The target, an N-acetyltransferase domain-containing protein from Aeromonas: MIRPLSATDLDAAVEIWYQASVQAHDFIPAAFWHEQQAAMRNIYLPAGKNWVYEEEGQLLGFISWYQGSVAALFISPDHQLHGLGRQLLEHLKAQYDRLELTVYAENEQARRFYCRNGFKEGEQQLCEHSGHPELVMHWQRG

The starting design, an 86-residue minibinder: RKLSKDELKDREEMMEYIKELEKAEGKDEAIAIVREMLKEWKQATEEEKKFIENVLDYVEENPDKIDFEDWKNDMVKFLKRLVLKR

This is the structural model for those sequences.
Amino acid sequence: MIRPLSATDLDAAVEIWYQASVQAHDFIPAAFWHEQQAAMRNIYLPAGKNWVYEEEGQLLGFISWYQGSVAALFISPDHQLHGLGRQLLEHLKAQYDRLELTVYAENEQARRFYCRNGFKEGEQQLCEHSGHPELVMHWQRG
Amino acid sequence: RKLSKDELKDREEMMEYIKELEKAEGKDEAIAIVREMLKEWKQATEEEKKFIENVLDYVEENPDKIDFEDWKNDMVKFLKRLVLKR
Repeated sequence: MIRPLSATDLDAAVEIWYQASVQAHDFIPAAFWHEQQAAMRNIYLPAGKNWVYEEEGQLLGFISWYQGSVAALFISPDHQLHGLGRQLLEHLKAQYDRLELTVYAENEQARRFYCRNGFKEGEQQLCEHSGHPELVMHWQRG
Repeated sequence: RKLSKDELKDREEMMEYIKELEKAEGKDEAIAIVREMLKEWKQATEEEKKFIENVLDYVEENPDKIDFEDWKNDMVKFLKRLVLKR
């Protein structure tokens, strides 16, 4: 089921984010993601609006929204082929008429996922933290 | 890029708030310091202020779920990055 993230979910959400990020981004050293865990827990998740997908007491994924952007969408690596990402995205689409996000250009799986879910690829930029190319992607109702 | 006199003064004042934050001994003191910083910070955008206020509200609402020293250290690093980015 999808519910708001509570403070007791923070450690589990950061772990999902870390494992999924390392798996999806072999072009970036794992140390980069490891170093960002504290900020993710203490700054970025607290600043956003977050929802988790929970089943039988286990967090399987989460989505984070901030001012029109999908700031994060991560699914536990062990559960990625069960449509959880689409369900979390639909939760945001029910609430907002437009969404945007960034995805690393080298992350082809994520790019295909968002395109299948109605996002269109737009401008390219460099990530200020990693230096790797990103694409801005947009969705709007209608 | 060279900062104006007013911009340098603003940066110096914000760094003094961050030094006070480093010395804070509890969440209430730390939150009060950052809220006062945001009130006085001339170069911060409204979006940046709102982001930081959301973090402060979260910590205030969840006092037992956030380790104070870890949070304070991360907030110091985050604020320094924003102030010195100018």

The site centred on target residues A38 to A47, a largely helical stretch presenting polar N42 beside hydrophobic I43, Y44, P46 and A47. Target A7, T8, L10, Y66 and H129 extended it. The binder covered this surface with helices 3 and 4 and the loop between them. All structures and effects on binding were computed, not measured.

## Round 1

Two replacements came together: N to I at position 54 in helix 3, and K to L at position 65 in the loop. N54 had hydrogen-bonded to the backbone of target A47, while K65 lay against target A7 and T8 and made a backbone hydrogen bond to R41. The pair was predicted to weaken binding greatly and was dropped. L65 kept the loop contacts, but I54 only touched A47. Losing that hydrogen bond may have mattered, though neither replacement was tested alone.

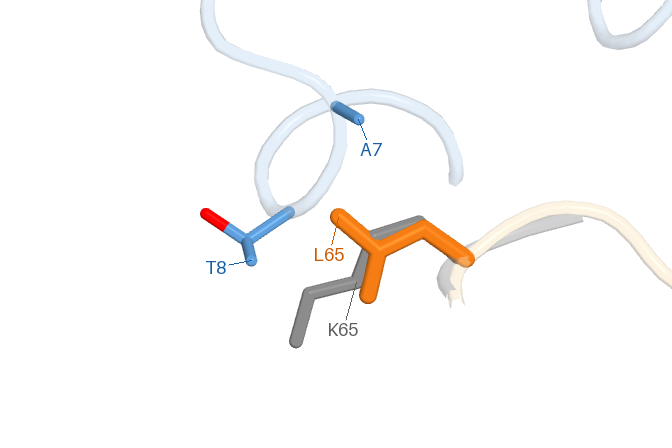
K to L at position 65, with the old side chain gray, the new one orange and target A7 and T8 blue. Each close-up shows one of several predicted models, with close polar atoms joined by dashes; a bond that most other predictions lack is treated as absent in the text.

## Round 2

N to I at position 54 was next paired with Y to T at position 58. N54 had bonded to target A47, and Y58, a helical turn along, had rested on target A7, L10 and P46. Predicted binding diminished sharply, so the starting design stayed. The variant could not be placed reliably, but threonine was probably too short to cover the tyrosine's patch, and isoleucine has no side-chain hydrogen bond to offer.

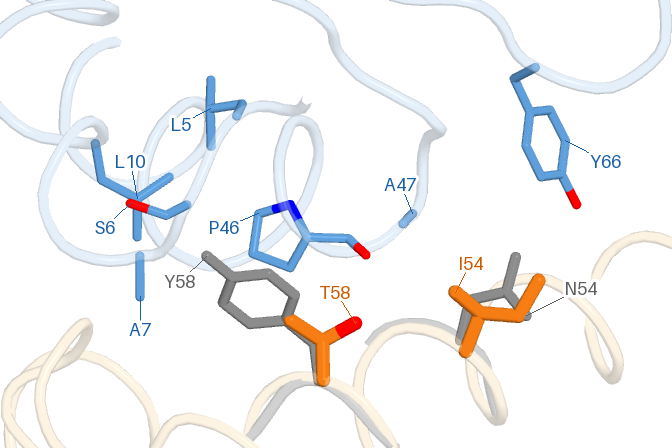
N to I at position 54 and Y to T at position 58, overlaid on the earlier pose near target A7, L10, P46 and A47.

## Round 3

The sole replacement was K to Y at position 65, where lysine had touched target A7 and T8. It was predicted to boost binding, making this the best design so far. Y65 kept the same partners and the backbone bond to target R41. A rigid ring may have covered the small A7 and T8 side chains better than a flexible, charged chain did.

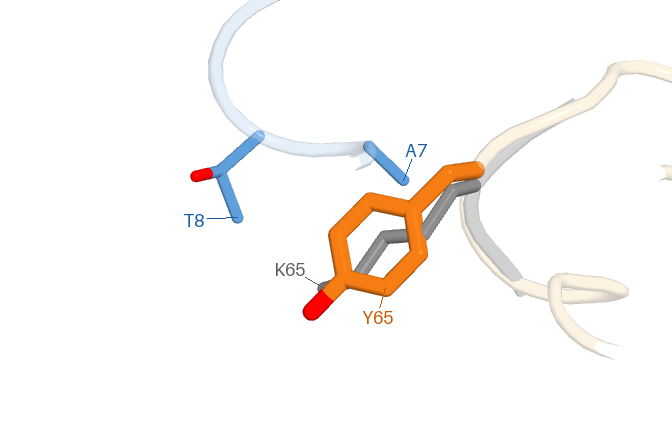
K to Y at position 65, beside target A7 and T8.

## Round 4

Y to I at position 58 exchanged the ring lying on target A7, L10 and P46 for a branched aliphatic group. This was predicted to weaken binding severely and was discarded. No dependable pose emerged, but the result suggested that hydrophobicity alone was not enough here.

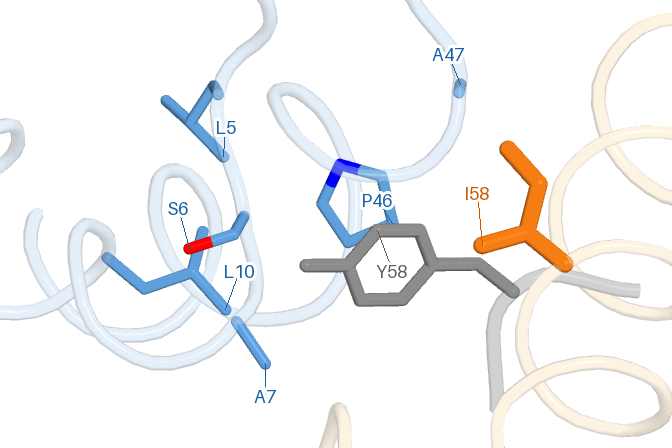
Y to I at position 58, near target A7, L10 and P46.

## Round 5

This round combined Y to L at position 58 with M to Q at position 75 in helix 4. Y58 had covered target A7, L10 and P46, and M75 had touched target I43. Modelled binding weakened greatly, and neither was kept. The new contacts were uncertain; losing the ring or putting a polar amide beside I43 could each have contributed.

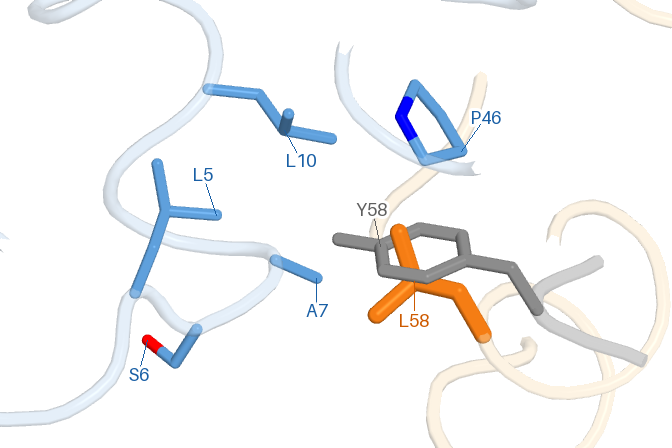
Y to L at position 58, near target A7, L10 and P46.

## Round 6

Two helix 3 aromatics changed: F to I at position 51 and Y to I at position 58. F51 had nestled among target I43, Y44, A47 and Y66, and Y58 against A7, L10 and P46. The pair was predicted to diminish binding sharply and was set aside. The binder's placement was unreliable, and since I58 alone had already been very costly, the effect of I51 remained unknown.

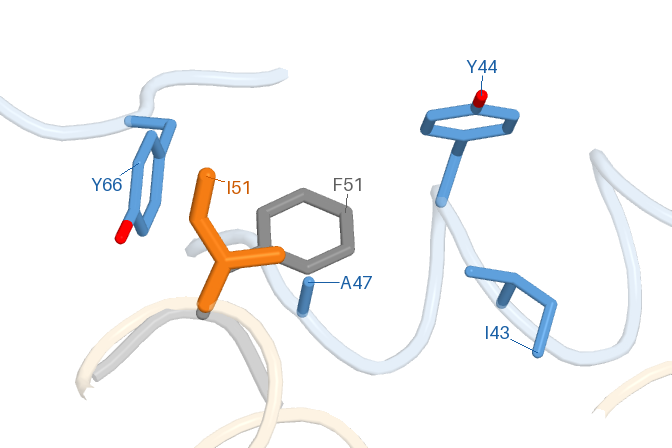
F to I at position 51, overlaid on the earlier pose among target I43, Y44, A47 and Y66.

## Round 7

Y to R at position 65 replaced the ring over target A7 and T8. Binding was predicted to weaken, so tyrosine stayed. R65 reached the same residues and kept the backbone bond to target R41. Like lysine, it was long and charged, and perhaps fitted this surface less snugly.

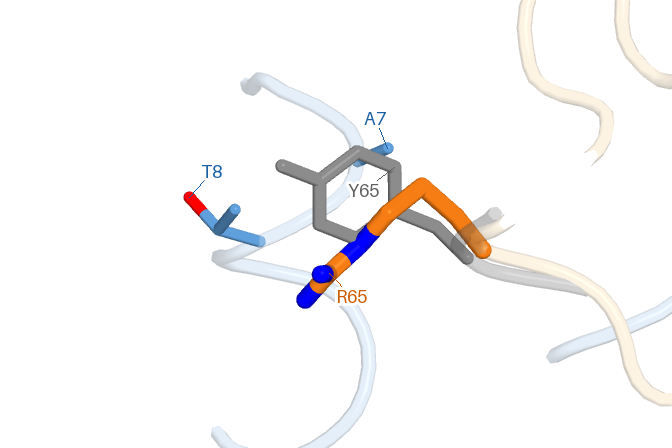
Y to R at position 65, beside target A7 and T8.

## Round 8

E to M at position 47, in helix 3, accompanied Y to W at position 65. E47 had made a backbone hydrogen bond to target Y66, and Y65 had covered target A7 and T8. Predicted binding hardly moved, and the pair was not adopted. Those contacts persisted, and M47 also touched target Q67. Tryptophan seemed an adequate aromatic substitute, unless the two replacements offset each other.

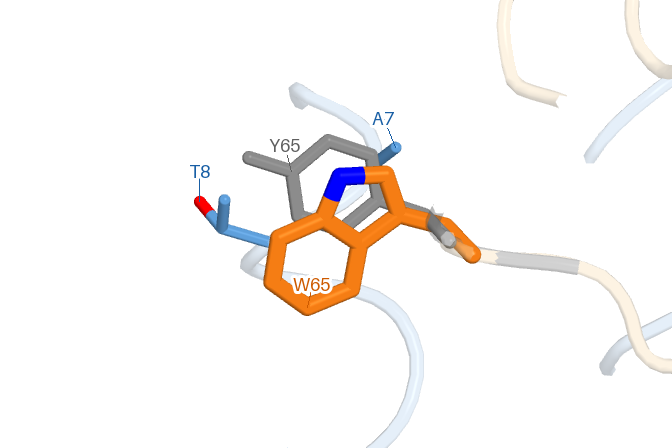
Y to W at position 65, beside target A7 and T8.

## Round 9

In helix 4, R to Y at position 81 changed a residue that leaned on target H129. Binding was predicted to stay about level, and arginine was retained. Y81 still touched H129 and hydrogen-bonded to target E128, an added contact that brought no evident benefit.

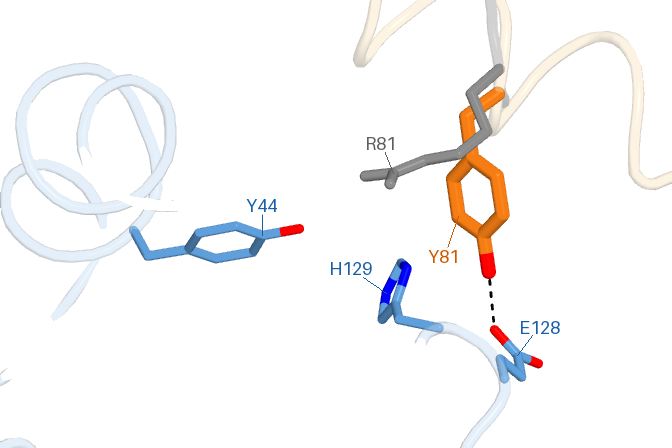
R to Y at position 81, with target Y44, E128 and H129.

## Round 10

Y to K at position 65 came with D to H at position 70 in helix 4. Y65 had lain on target A7 and T8, while D70 only grazed target N42. Together they were predicted to diminish binding greatly and were rejected. The contacts looked unchanged and did not explain the drop. Undoing round 3 probably accounted for part of it, and histidine may have added more.

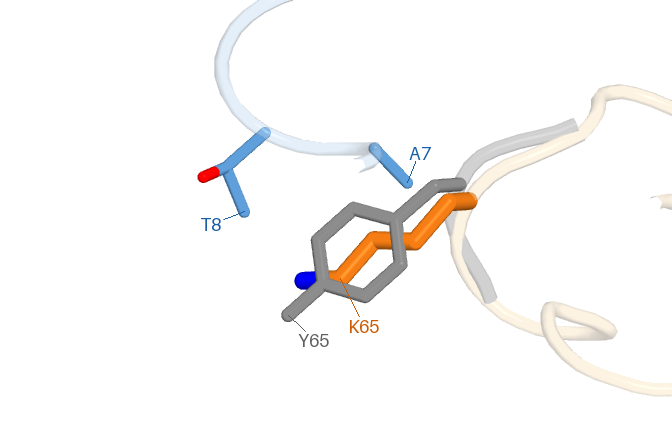
Y to K at position 65, beside target A7 and T8.

## Round 11

D to S at position 74 shortened a helix 4 residue that had touched target A38, N42 and I43 and hydrogen-bonded to N42. The replacement was predicted to strengthen binding and joined Y65 in the best design so far. S74 gave up A38 but kept the rest. Elsewhere, binder D70 gained hydrogen bonds to target N42, and binder E47 reached target Q67. The smaller, neutral serine may have let helix 4 settle more closely around N42.

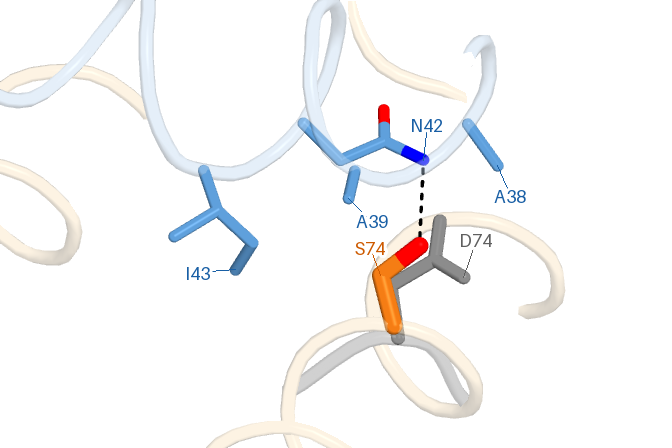
D to S at position 74, with target A38, A39, N42 and I43.

## Round 12

Next came E to I at position 47, where glutamate had a backbone bond to target Y66 and now touched Q67. Modelled binding was essentially unchanged, so glutamate stayed. I47 lost Q67 but kept the backbone bond, which apparently needed no particular side chain.

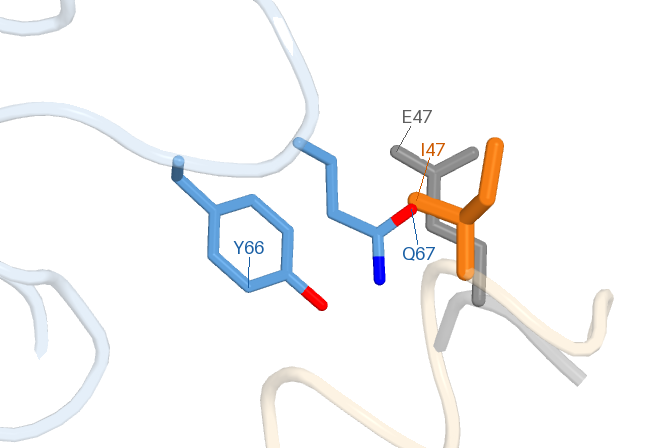
E to I at position 47, beside target Y66 and Q67.

## Round 13

Y to L at position 58 was now tried alone, at the contact with target A7, L10 and P46. It was predicted to weaken binding greatly and was not carried forward. L58 reached only P46, and binder R81 lost contact with target H129. Tyrosine's long, flat side chain probably bridged two target segments that leucine could not span.

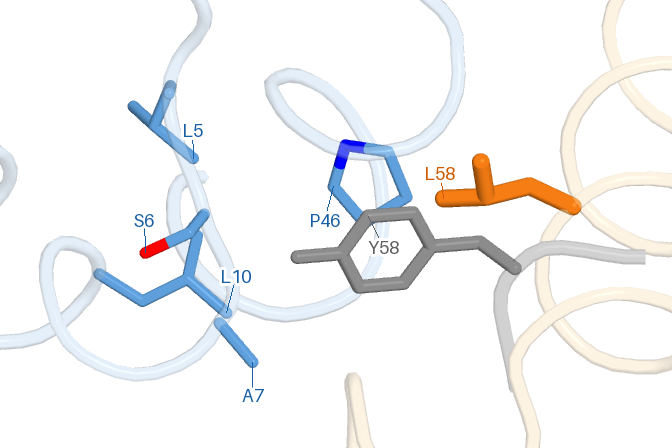
Y to L at position 58, near target A7, L10 and P46.

## Round 14

Helix 3 received E to R at position 47 and K to G at position 50. E47 had bonded through its backbone to target Y66 and touched Q67, while K50 merely brushed both. The pair was predicted to boost binding, and both entered the best design so far. R47 kept the backbone bond, lay along Y66 and Q67, and added hydrogen bonds to their backbones and to target S69. G50 scarcely met Y66. Arginine's reach and multiple donors offered a plausible reason, and glycine may have made room, but their contributions were not separated.

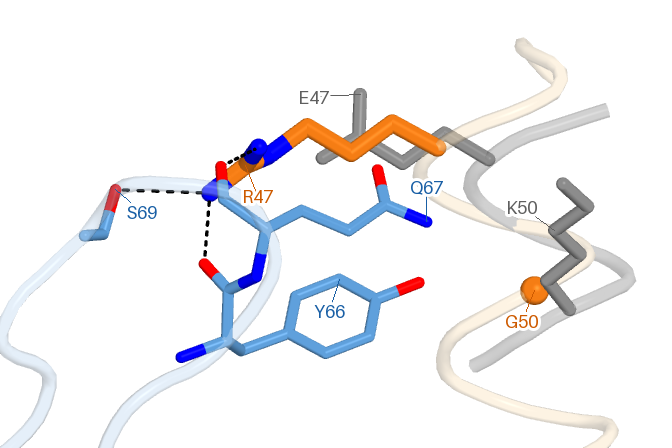
E to R at position 47 and K to G at position 50, with target Y66, Q67 and S69.

## Round 15

V to I at position 55 in helix 3 was combined with F to Y at position 78 in helix 4. V55 had touched target I43, P46 and A47, and F78 had touched I43 and Y44. Little change in binding was predicted, and neither was kept. Both larger residues held the same partners, while binder F51 lost target I43, so the added bulk may simply have redistributed the packing.

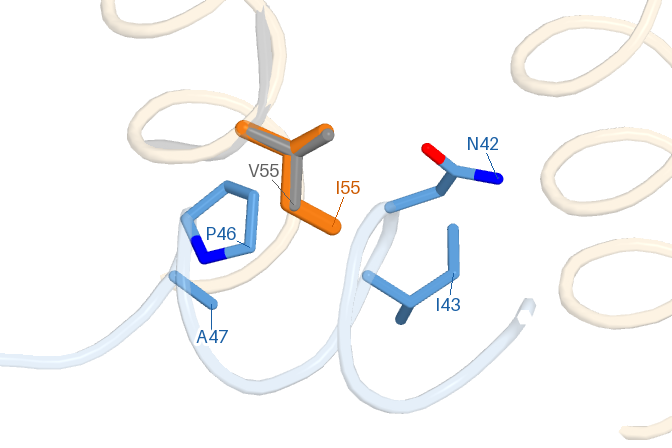
V to I at position 55, with target N42, I43, P46 and A47.

## Round 16

F to H at position 78 put a smaller, more polar ring where phenylalanine had met target I43 and Y44. Predicted binding held roughly steady, and phenylalanine remained. H78 touched only I43, suggesting that this position's contact with Y44 was dispensable.

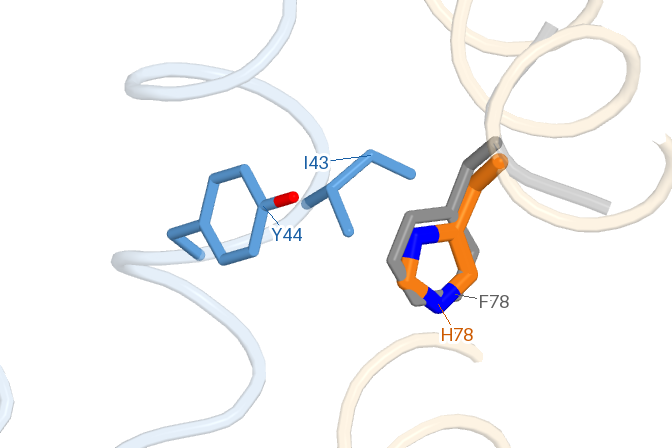
F to H at position 78, beside target I43 and Y44.

## The resulting design

The best design overall carried R47, G50, Y65 and S74: RKLSKDELKDREEMMEYIKELEKAEGKDEAIAIVREMLKEWKQATEREKGFIENVLDYVEENPDYIDFEDWKNSMVKFLKRLVLKR

Together, these replacements were predicted to strengthen binding greatly over the start, with a confidently modelled interface that also included a salt bridge from binder K85 to target E128.

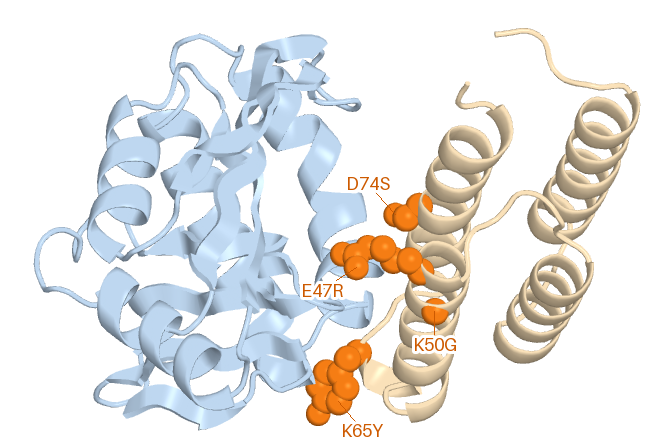
The final complex, with the target pale blue, the binder pale orange and side chains that differ from the start as orange spheres.

## What the predictions favored

The clearest preference was for tyrosine at binder position 58, spanning target A7, L10 and P46, followed by an aromatic ring at 65 over target A7 and T8. The predictions also favored serine over aspartate at 74, sharing target N42 with binder D70, and arginine at 47, paired with glycine at 50, to engage target Y66, Q67 and S69.

Binder F51, V55 and M75 supplied hydrophobic cover around target I43, and binder N54 bonded to the backbone of target A47, though none was changed alone. Positions 78 and 81 tolerated the alternatives tried. The changes to avoid were smaller, non-aromatic side chains at 58 and long, positively charged ones at 65. Isoleucine at 51 or 54, histidine at 70 and glutamine at 75 remained suspect, having appeared only in pairs predicted to weaken binding greatly.